A binder at this site has to cover a largely nonpolar surface, spread over strands, loops and a helix, while also accommodating exposed backbone groups and several arginines. The target is the UPF0235 protein D4R76_03440 from Methylococcaceae, and the binder is a nanobody. All structures here are computed, and every effect comes from comparing predicted interfaces, not from measurement.

Target sequence: MIRPLDVLVFNIHVQPRASRDEVSGIHGGRIKIRITAPPVDGKANDHLTQFLASEFKVSKRQVVLISGETGRDKRFRIQDPLVIPMWLSDALRQGFIVASK

Starting nanobody: QVQLQESGGGLVQAGGSLRLSCAASERLSSFYVMGWFRQGPGKEREFAAAIDLVYGGTYYADSVKGRFTISRDNDKNTVYLQMNSLKPDDTAVYYCAAQKEYVFGQAANPNEYDYWGQGTQVTVSS

Predicted complex (target, then binder):
Amino acid sequence: MIRPLDVLVFNIHVQPRASRDEVSGIHGGRIKIRITAPPVDGKANDHLTQFLASEFKVSKRQVVLISGETGRDKRFRIQDPLVIPMWLSDALRQGFIVASK
Amino acid sequence: QVQLQESGGGLVQAGGSLRLSCAASERLSSFYVMGWFRQGPGKEREFAAAIDLVYGGTYYADSVKGRFTISRDNDKNTVYLQMNSLKPDDTAVYYCAAQKEYVFGQAANPNEYDYWGQGTQVTVSS
Repeated sequence: MIRPLDVLVFNIHVQPRASRDEVSGIHGGRIKIRITAPPVDGKANDHLTQFLASEFKVSKRQVVLISGETGRDKRFRIQDPLVIPMWLSDALRQGFIVASK
Repeated sequence: QVQLQESGGGLVQAGGSLRLSCAASERLSSFYVMGWFRQGPGKEREFAAAIDLVYGGTYYADSVKGRFTISRDNDKNTVYLQMNSLKPDDTAVYYCAAQKEYVFGQAANPNEYDYWGQGTQVTVSS
């Protein structure tokens, strides 16, 4: 039996100035996300928040940047995600190996 | 207050088996991930195994993969570590730990665990 998540936290590595928004993979326990926004921290963070909100079918207020306001390695929290995106559900189903390094 | 209690440690000959138990003071459904870490003599604490209590995935350090199996019993609020084909290098204090917040991809990272047991000694003689 799968229970609803109250909170989901994950770490991402972001690549700005991409041709499209997409999750490009998972490496070292980080989710690699490409976004079209320029590498200006405020714009990239806002764009990424909107991307994640869309992926999890939640409002922007439910997506919180916890750390990494500057830089490409960021930590996000999703409150009450209603949908688990396919790229995440596939990783969970496969028993993904997570490296601390 | 969450409490985790390990049991099942002891002395065993190389090639033998032990099953560790970690009994939680709360239902397992109140945690998202539970794991086992170990600290051998003169070594740093290292990841051994973890179980995702939401999606069911299991995770193992390369050094124990194929020999250790993590499992759970929701009715007993207990997580187990079955350790087979034990080697002297498996000698360590084994700690149970739990995450109260789901942190994707970080089951091997001890800094992401909120609660820790006191540890149980496993000694593997040659």

Nanobody numbering is sequential along the chain. Each round edits the parent, meaning the best design so far. At the start, the binder's Y102 and F104 in CDR3 form backbone hydrogen bonds with target V9, while CDR1 meets target R3 and CDR2 reaches toward target L92 and F96.

## Round 1: G57→D and V103→I

This variant is predicted to be a far weaker binder than the parent, and it has no reliable pose. In the parent, CDR2's G57 makes no lasting contact and CDR3's V103 rests on target V9. Aspartate adds charge and isoleucine adds bulk, but this pair cannot tell the two effects apart.

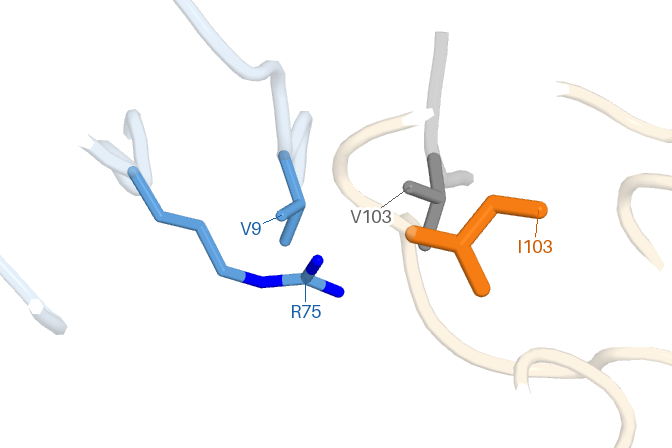
V103→I overlaid on the parent's pose near target V9 and R75, with the old side chain gray, the new one orange and target residues blue. These views use one predicted model apiece and draw its polar contacts as dashes; the text follows the consensus of the predictions, so the two can differ.

## Round 2: Y59→H and G105→A

Carrying these edits, the binder is probably far weaker, with its placement uncertain. CDR2's Y59 lies across target G95 to V98, a nonpolar stretch that may suit the smaller, more polar histidine poorly. CDR3's G105 only grazes target G29 and V98, though alanine could restrict the loop.

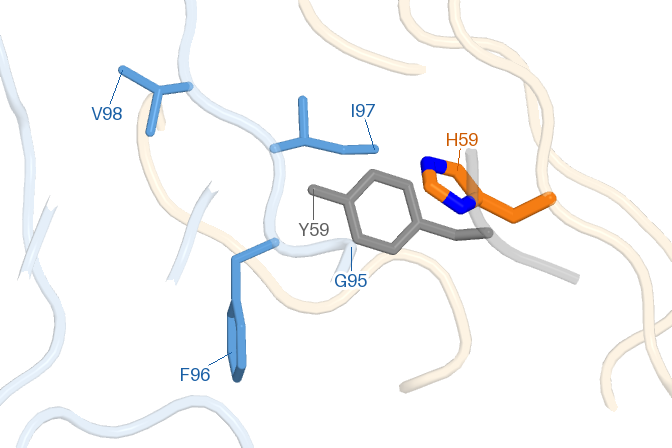
Y59→H with target G95, F96, I97 and V98.

## Round 3: E101→R and E112→S

Under these edits, the predicted interface becomes much weaker and loses its defined geometry. The parent's CDR3 glutamates form salt bridges, E101 with target R77 and E112 with target R75. Removing both acids and putting a positive charge near those arginines plausibly turns attraction into repulsion.

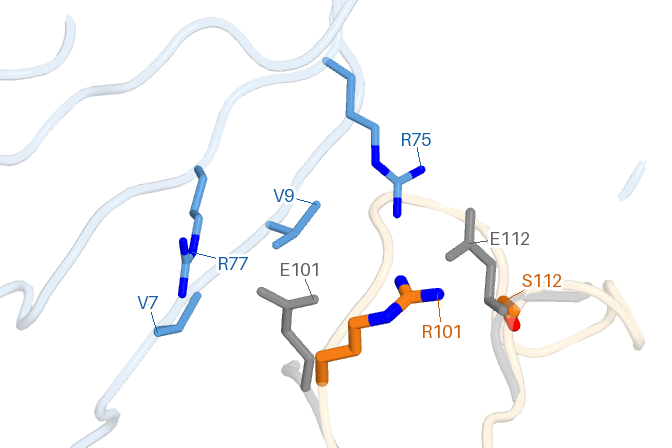
E101→R and E112→S overlaid on the parent's pose, with target V7, V9, R75 and R77.

## Round 4: G57→P and V103→I

Bearing these substitutions, the binder is predicted to bind more strongly. P57 gains contact with target G95, and I103 stays on target V9. The binder's Y55 gains a hydrogen bond to the backbone of target R3, while S29, F31 and Y32 let go of that residue.

Round 1 also had I103, so the difference between the two variants lies at position 57. Proline may suit it by stiffening CDR2 and offering an uncharged surface. Both edits carry forward.

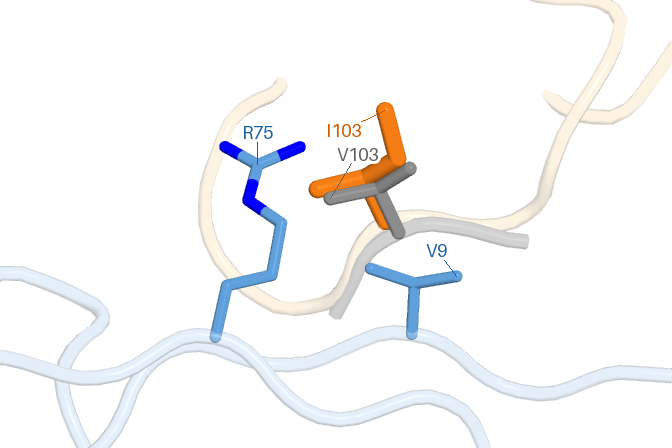
V103→I with target V9 and R75.

## Round 5: Y102→N and G105→H

Built from the new parent, this variant is expected to be far weaker, and no dependable pose emerges. The ring of Y102 covers target L5, L8 and L92, which a short, polar asparagine is unlikely to do. Histidine also adds bulk where G105 skims target G29 and F96.

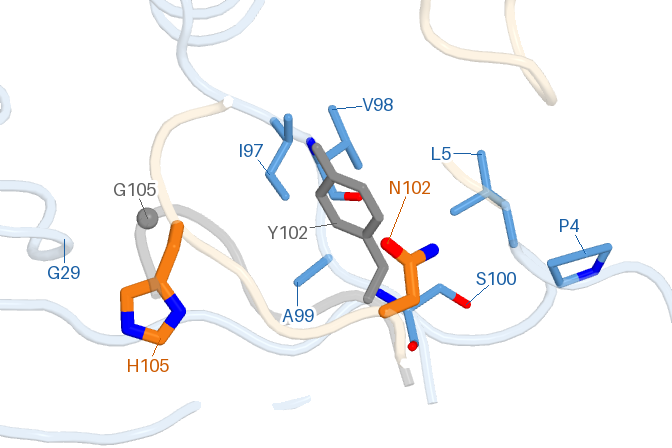
Y102→N and G105→H with target P4, L5, G29 and I97 to S100.

## Round 6: F104→Y and A107→L

With these edits, the binder probably holds far less well and is not reliably placed. F104 sits among target F10, I26, I31, L88, A91, L92 and F96, where burying a hydroxyl could be costly. CDR3's A107 only brushes target V98, and leucine may crowd that spot.

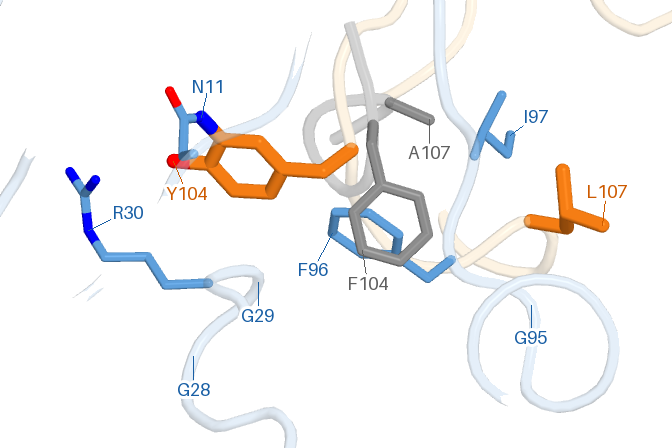
F104→Y and A107→L with target N11, G28 to R30 and G95 to I97.

## Round 7: Y59→H and F104→D

The modelled interface becomes much weaker under this pair, and its arrangement is uncertain. Aspartate offers a charge to the hydrophobic pocket that F104 fills, a likely mismatch. Y59 also gives up its tyrosine ring against target G95, F96 and V98, so either edit could be responsible.

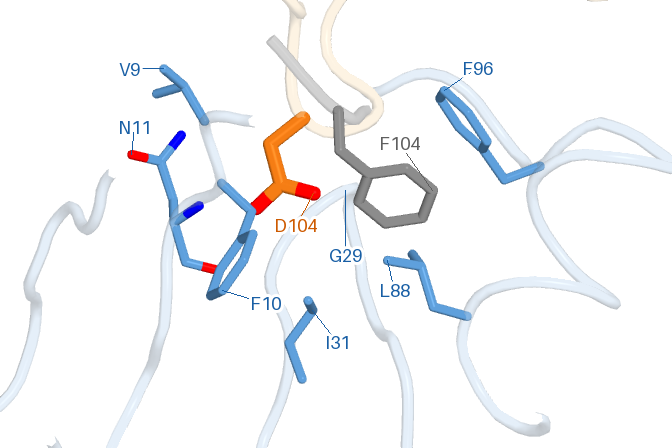
F104→D overlaid on the parent's pose, with target V9, F10, N11, G29, I31, L88 and F96.

## Round 8: Y55→R and Y102→R

Bearing two new arginines, the binder is predicted to bind far less strongly, without a settled pose. The parent's Y55 in CDR2 touches target I2, L5 and L92, and Y102 shares the two leucines. Flexible, charged side chains probably cover this greasy patch poorly.

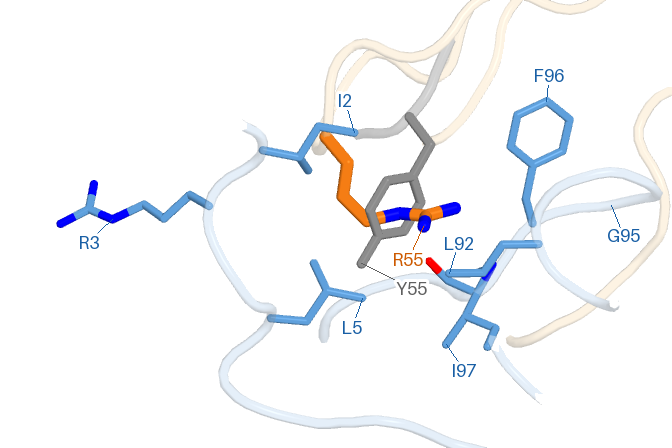
Y55→R with target I2, R3, L5, L92 and G95 to I97.

## Round 9: Y55→D and F104→Y

This variant is computed to be far weaker than the parent and cannot be placed with confidence. Aspartate removes Y55's ring from the target's nonpolar patch, while tyrosine again adds a hydroxyl to the ring that fills the pocket. F104→Y now appears in two unfavorable pairs, which casts suspicion on it without isolating it.

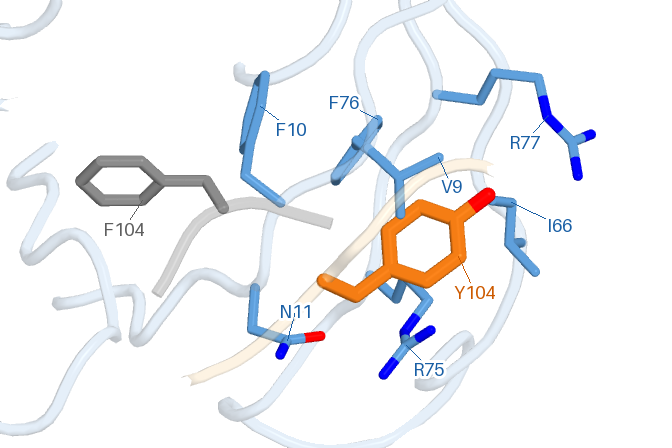
F104→Y overlaid on the parent's pose, with target V9 to N11, I66 and R75 to R77.

## Round 10: S30→R and F31→L

Carrying these edits, the binder is probably stronger than the parent. Neither CDR1 position has a steady contact beforehand. Now R30 lightly touches target R3, L31 hydrogen-bonds to it through the backbone, and Y32 returns to it.

In exchange, the binder loses Y55's hydrogen bond to target R3, F104's contact with target F96 and A108's with target V98. The gain may reflect a better seated CDR1, since the new side chains themselves touch little. Both edits carry forward.

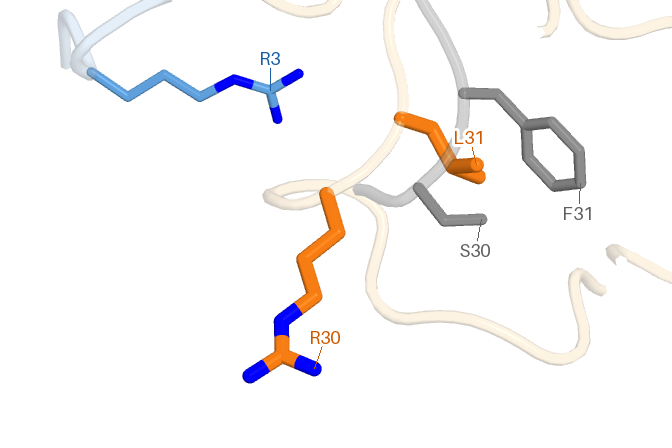
S30→R and F31→L with target R3.

## Round 11: Y102→V and A107→F

Under these edits, the predicted interface is much weaker and poorly defined. Y102 contacts target L5 and pairs with the backbone of target V9. Valine keeps the backbone groups but has less reach. Phenylalanine may also be too large where A107 just meets target I97.

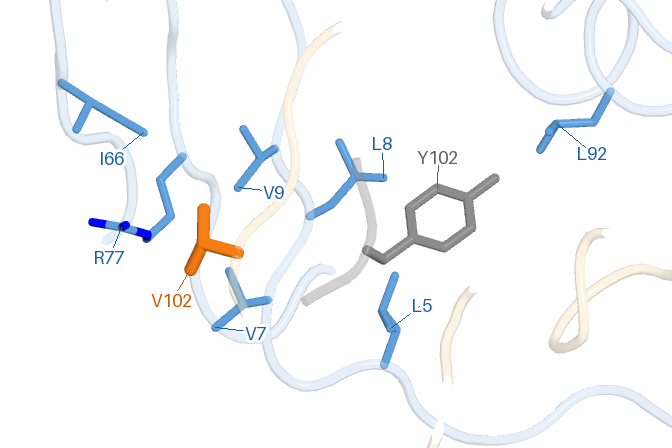
Y102→V overlaid on the parent's pose, with target L5, V7 to V9, I66, R77 and L92.

## Round 12: Y32→E and Y59→V

Bearing these substitutions, the binder is expected to bind far less strongly, and its pose is unresolved. Y32 lies against target R3 and L5, and Y59 against target G95 to I97. Glutamate could in principle pair with the arginine, but losing two broad rings may outweigh that.

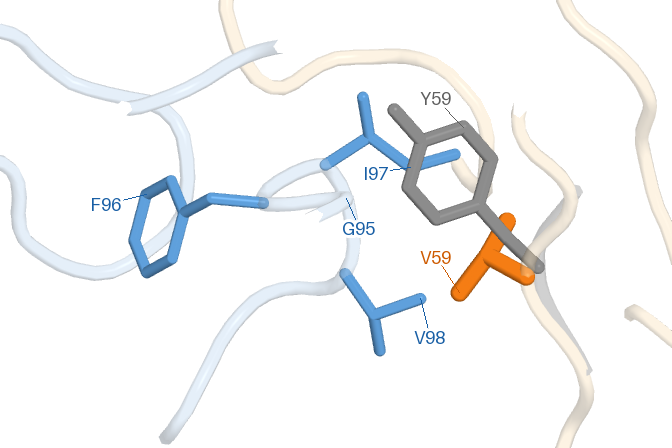
Y59→V overlaid on the parent's pose, with target G95 to V98.

## Round 13: L31→E and Y59→E

The doubly acidic variant is predicted to be far weaker, with no trustworthy pose. L31 binds target R3 through its backbone, so that contact says little about glutamate there. Position 59 is easier to interpret, because a carboxylate is a poor match for target F96 and I97.

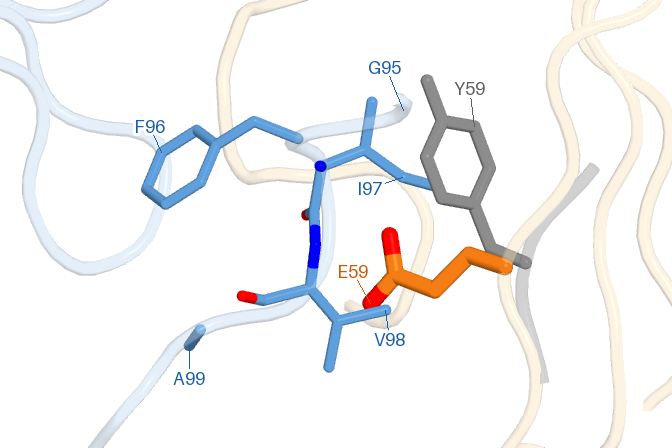
Y59→E overlaid on the parent's pose, with target G95 to A99.

## Round 14: Y59→K and E101→W

With this pair, the binder is probably much weaker, and its position is again uncertain. Lysine replaces the ring facing target G95 to I97 with a flexible, charged chain. Tryptophan cannot keep E101's salt bridge to target R77 and may be too bulky beside target V9.

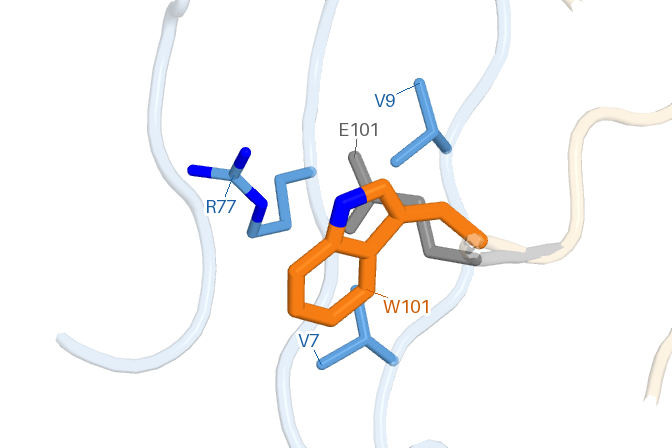
E101→W overlaid on the parent's pose, with target V7, V9 and R77.

## Round 15: E101→D and I103→V

Under these edits, the modelled interface becomes stronger. The shorter D101 touches target V7, giving up target V9 and the salt bridge to R77. V103, the starting residue, stays on target V9, and the binder's V54 gains contact with target L5.

The salt bridge is evidently dispensable in the model. Smaller side chains may let the binder settle better, but neither edit can take the credit alone. Both carry forward.

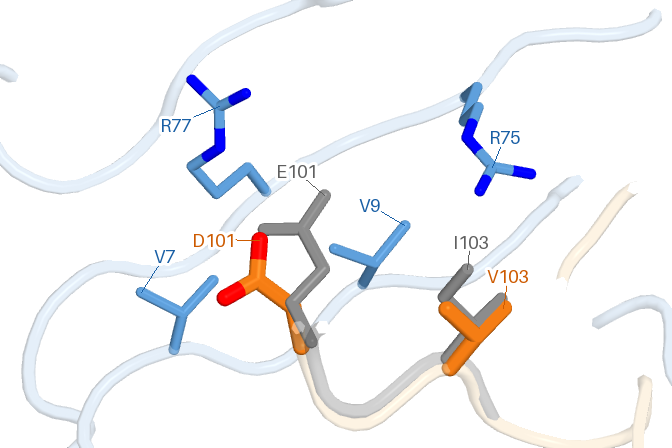
E101→D and I103→V with target V7, V9, R75 and R77.

## Round 16: G105→A and N109→L

Bearing these substitutions, the binder is predicted to bind far less strongly and lacks a clear pose. G105 makes only glancing contact with target G29 and V98, and N109 has no steady partner, so contacts do not explain the loss. CDR3 may need glycine's backbone freedom at position 105.

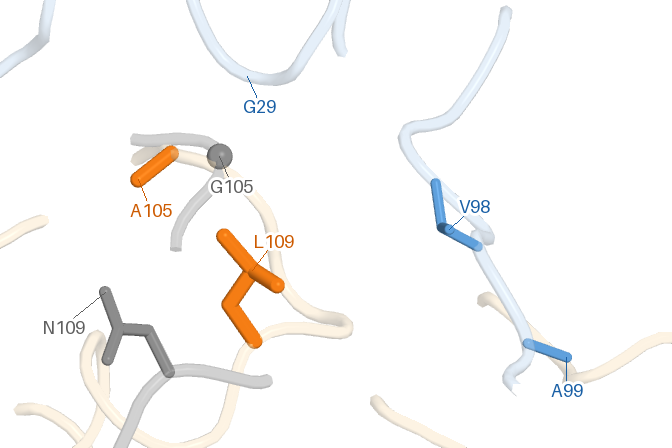
G105→A and N109→L with target G29, V98 and A99.

## Round 17: Y55→F and D101→E

This variant is computed to be a weaker binder than the parent. F55 keeps target I2, L5 and L92 and adds I84, while E101 regains target V9 and the R77 salt bridge. Elsewhere, however, Y32 leaves target R3, P57 leaves target G95 and Y102 leaves target L5. The local gains seem to come at the expense of the wider fit.

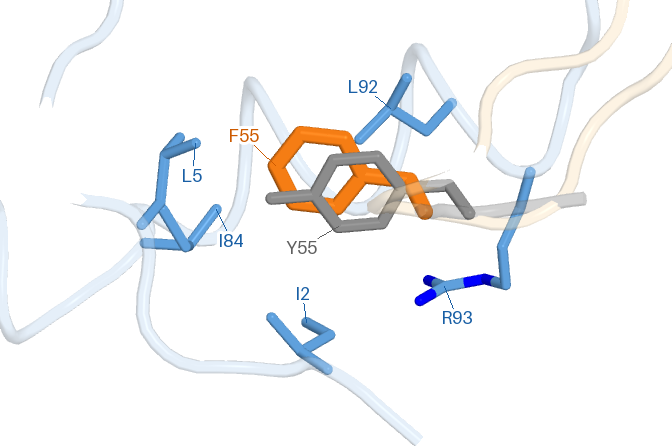
Y55→F with target I2, L5, I84, L92 and R93.

## Round 18: Y55→F and K100→S

Carrying these edits, the binder is probably far weaker than the parent. F55 holds target I2 and L92 but loses L5. CDR3's position 100 has no steady contact as lysine or serine, so the contacts hardly account for so large a drop. Together with round 17, this hints that Y55's hydroxyl is useful.

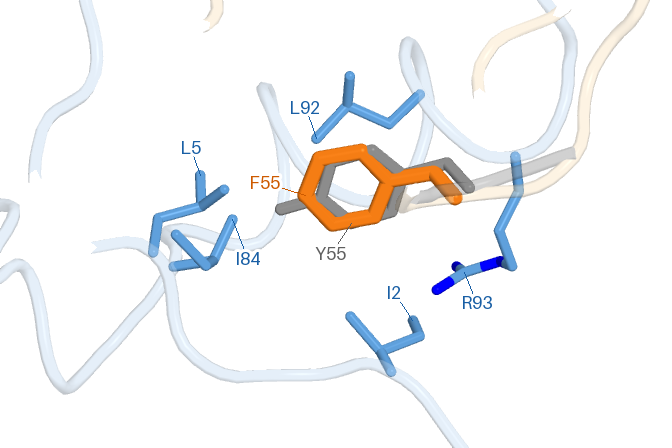
Y55→F with target I2, L5, I84, L92 and R93.

## What the target asks of a binder

The best design comes from round 15 and differs from the start by S30→R, F31→L, G57→P and E101→D. It is predicted to bind far better than the starting nanobody, with a confidently modelled interface.

Final sequence: QVQLQESGGGLVQAGGSLRLSCAASERLSRLYVMGWFRQGPGKEREFAAAIDLVYGPTYYADSVKGRFTISRDNDKNTVYLQMNSLKPDDTAVYYCAAQKDYVFGQAANPNEYDYWGQGTQVTVSS

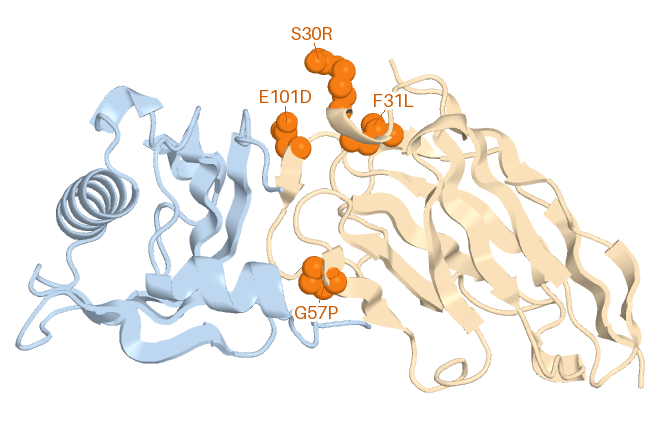
The final complex, with the target pale blue, the binder pale orange and side chains that differ from the start as orange spheres.

The predictions favor a CDR3 that pairs with the backbone of target V9, with F104 filling the hydrophobic pocket and Y102 covering target L5, L8 and L92. Around this core they favor tyrosines at binder positions 32, 55 and 59, proline at 57 against target Q94 and G95, and CDR1 backbone bonds to target R3. The preferred CDR3 also has a short acid at 101, valine at 103, glycine at 105, and E112 paired with target R75.

They disfavor replacing the interface rings with charged or smaller side chains, enlarging positions 105 and 107, and restoring the salt bridge to target R77 at the cost of contacts elsewhere. Because every round changes two residues, these preferences are firmer as a pattern than for any single edit.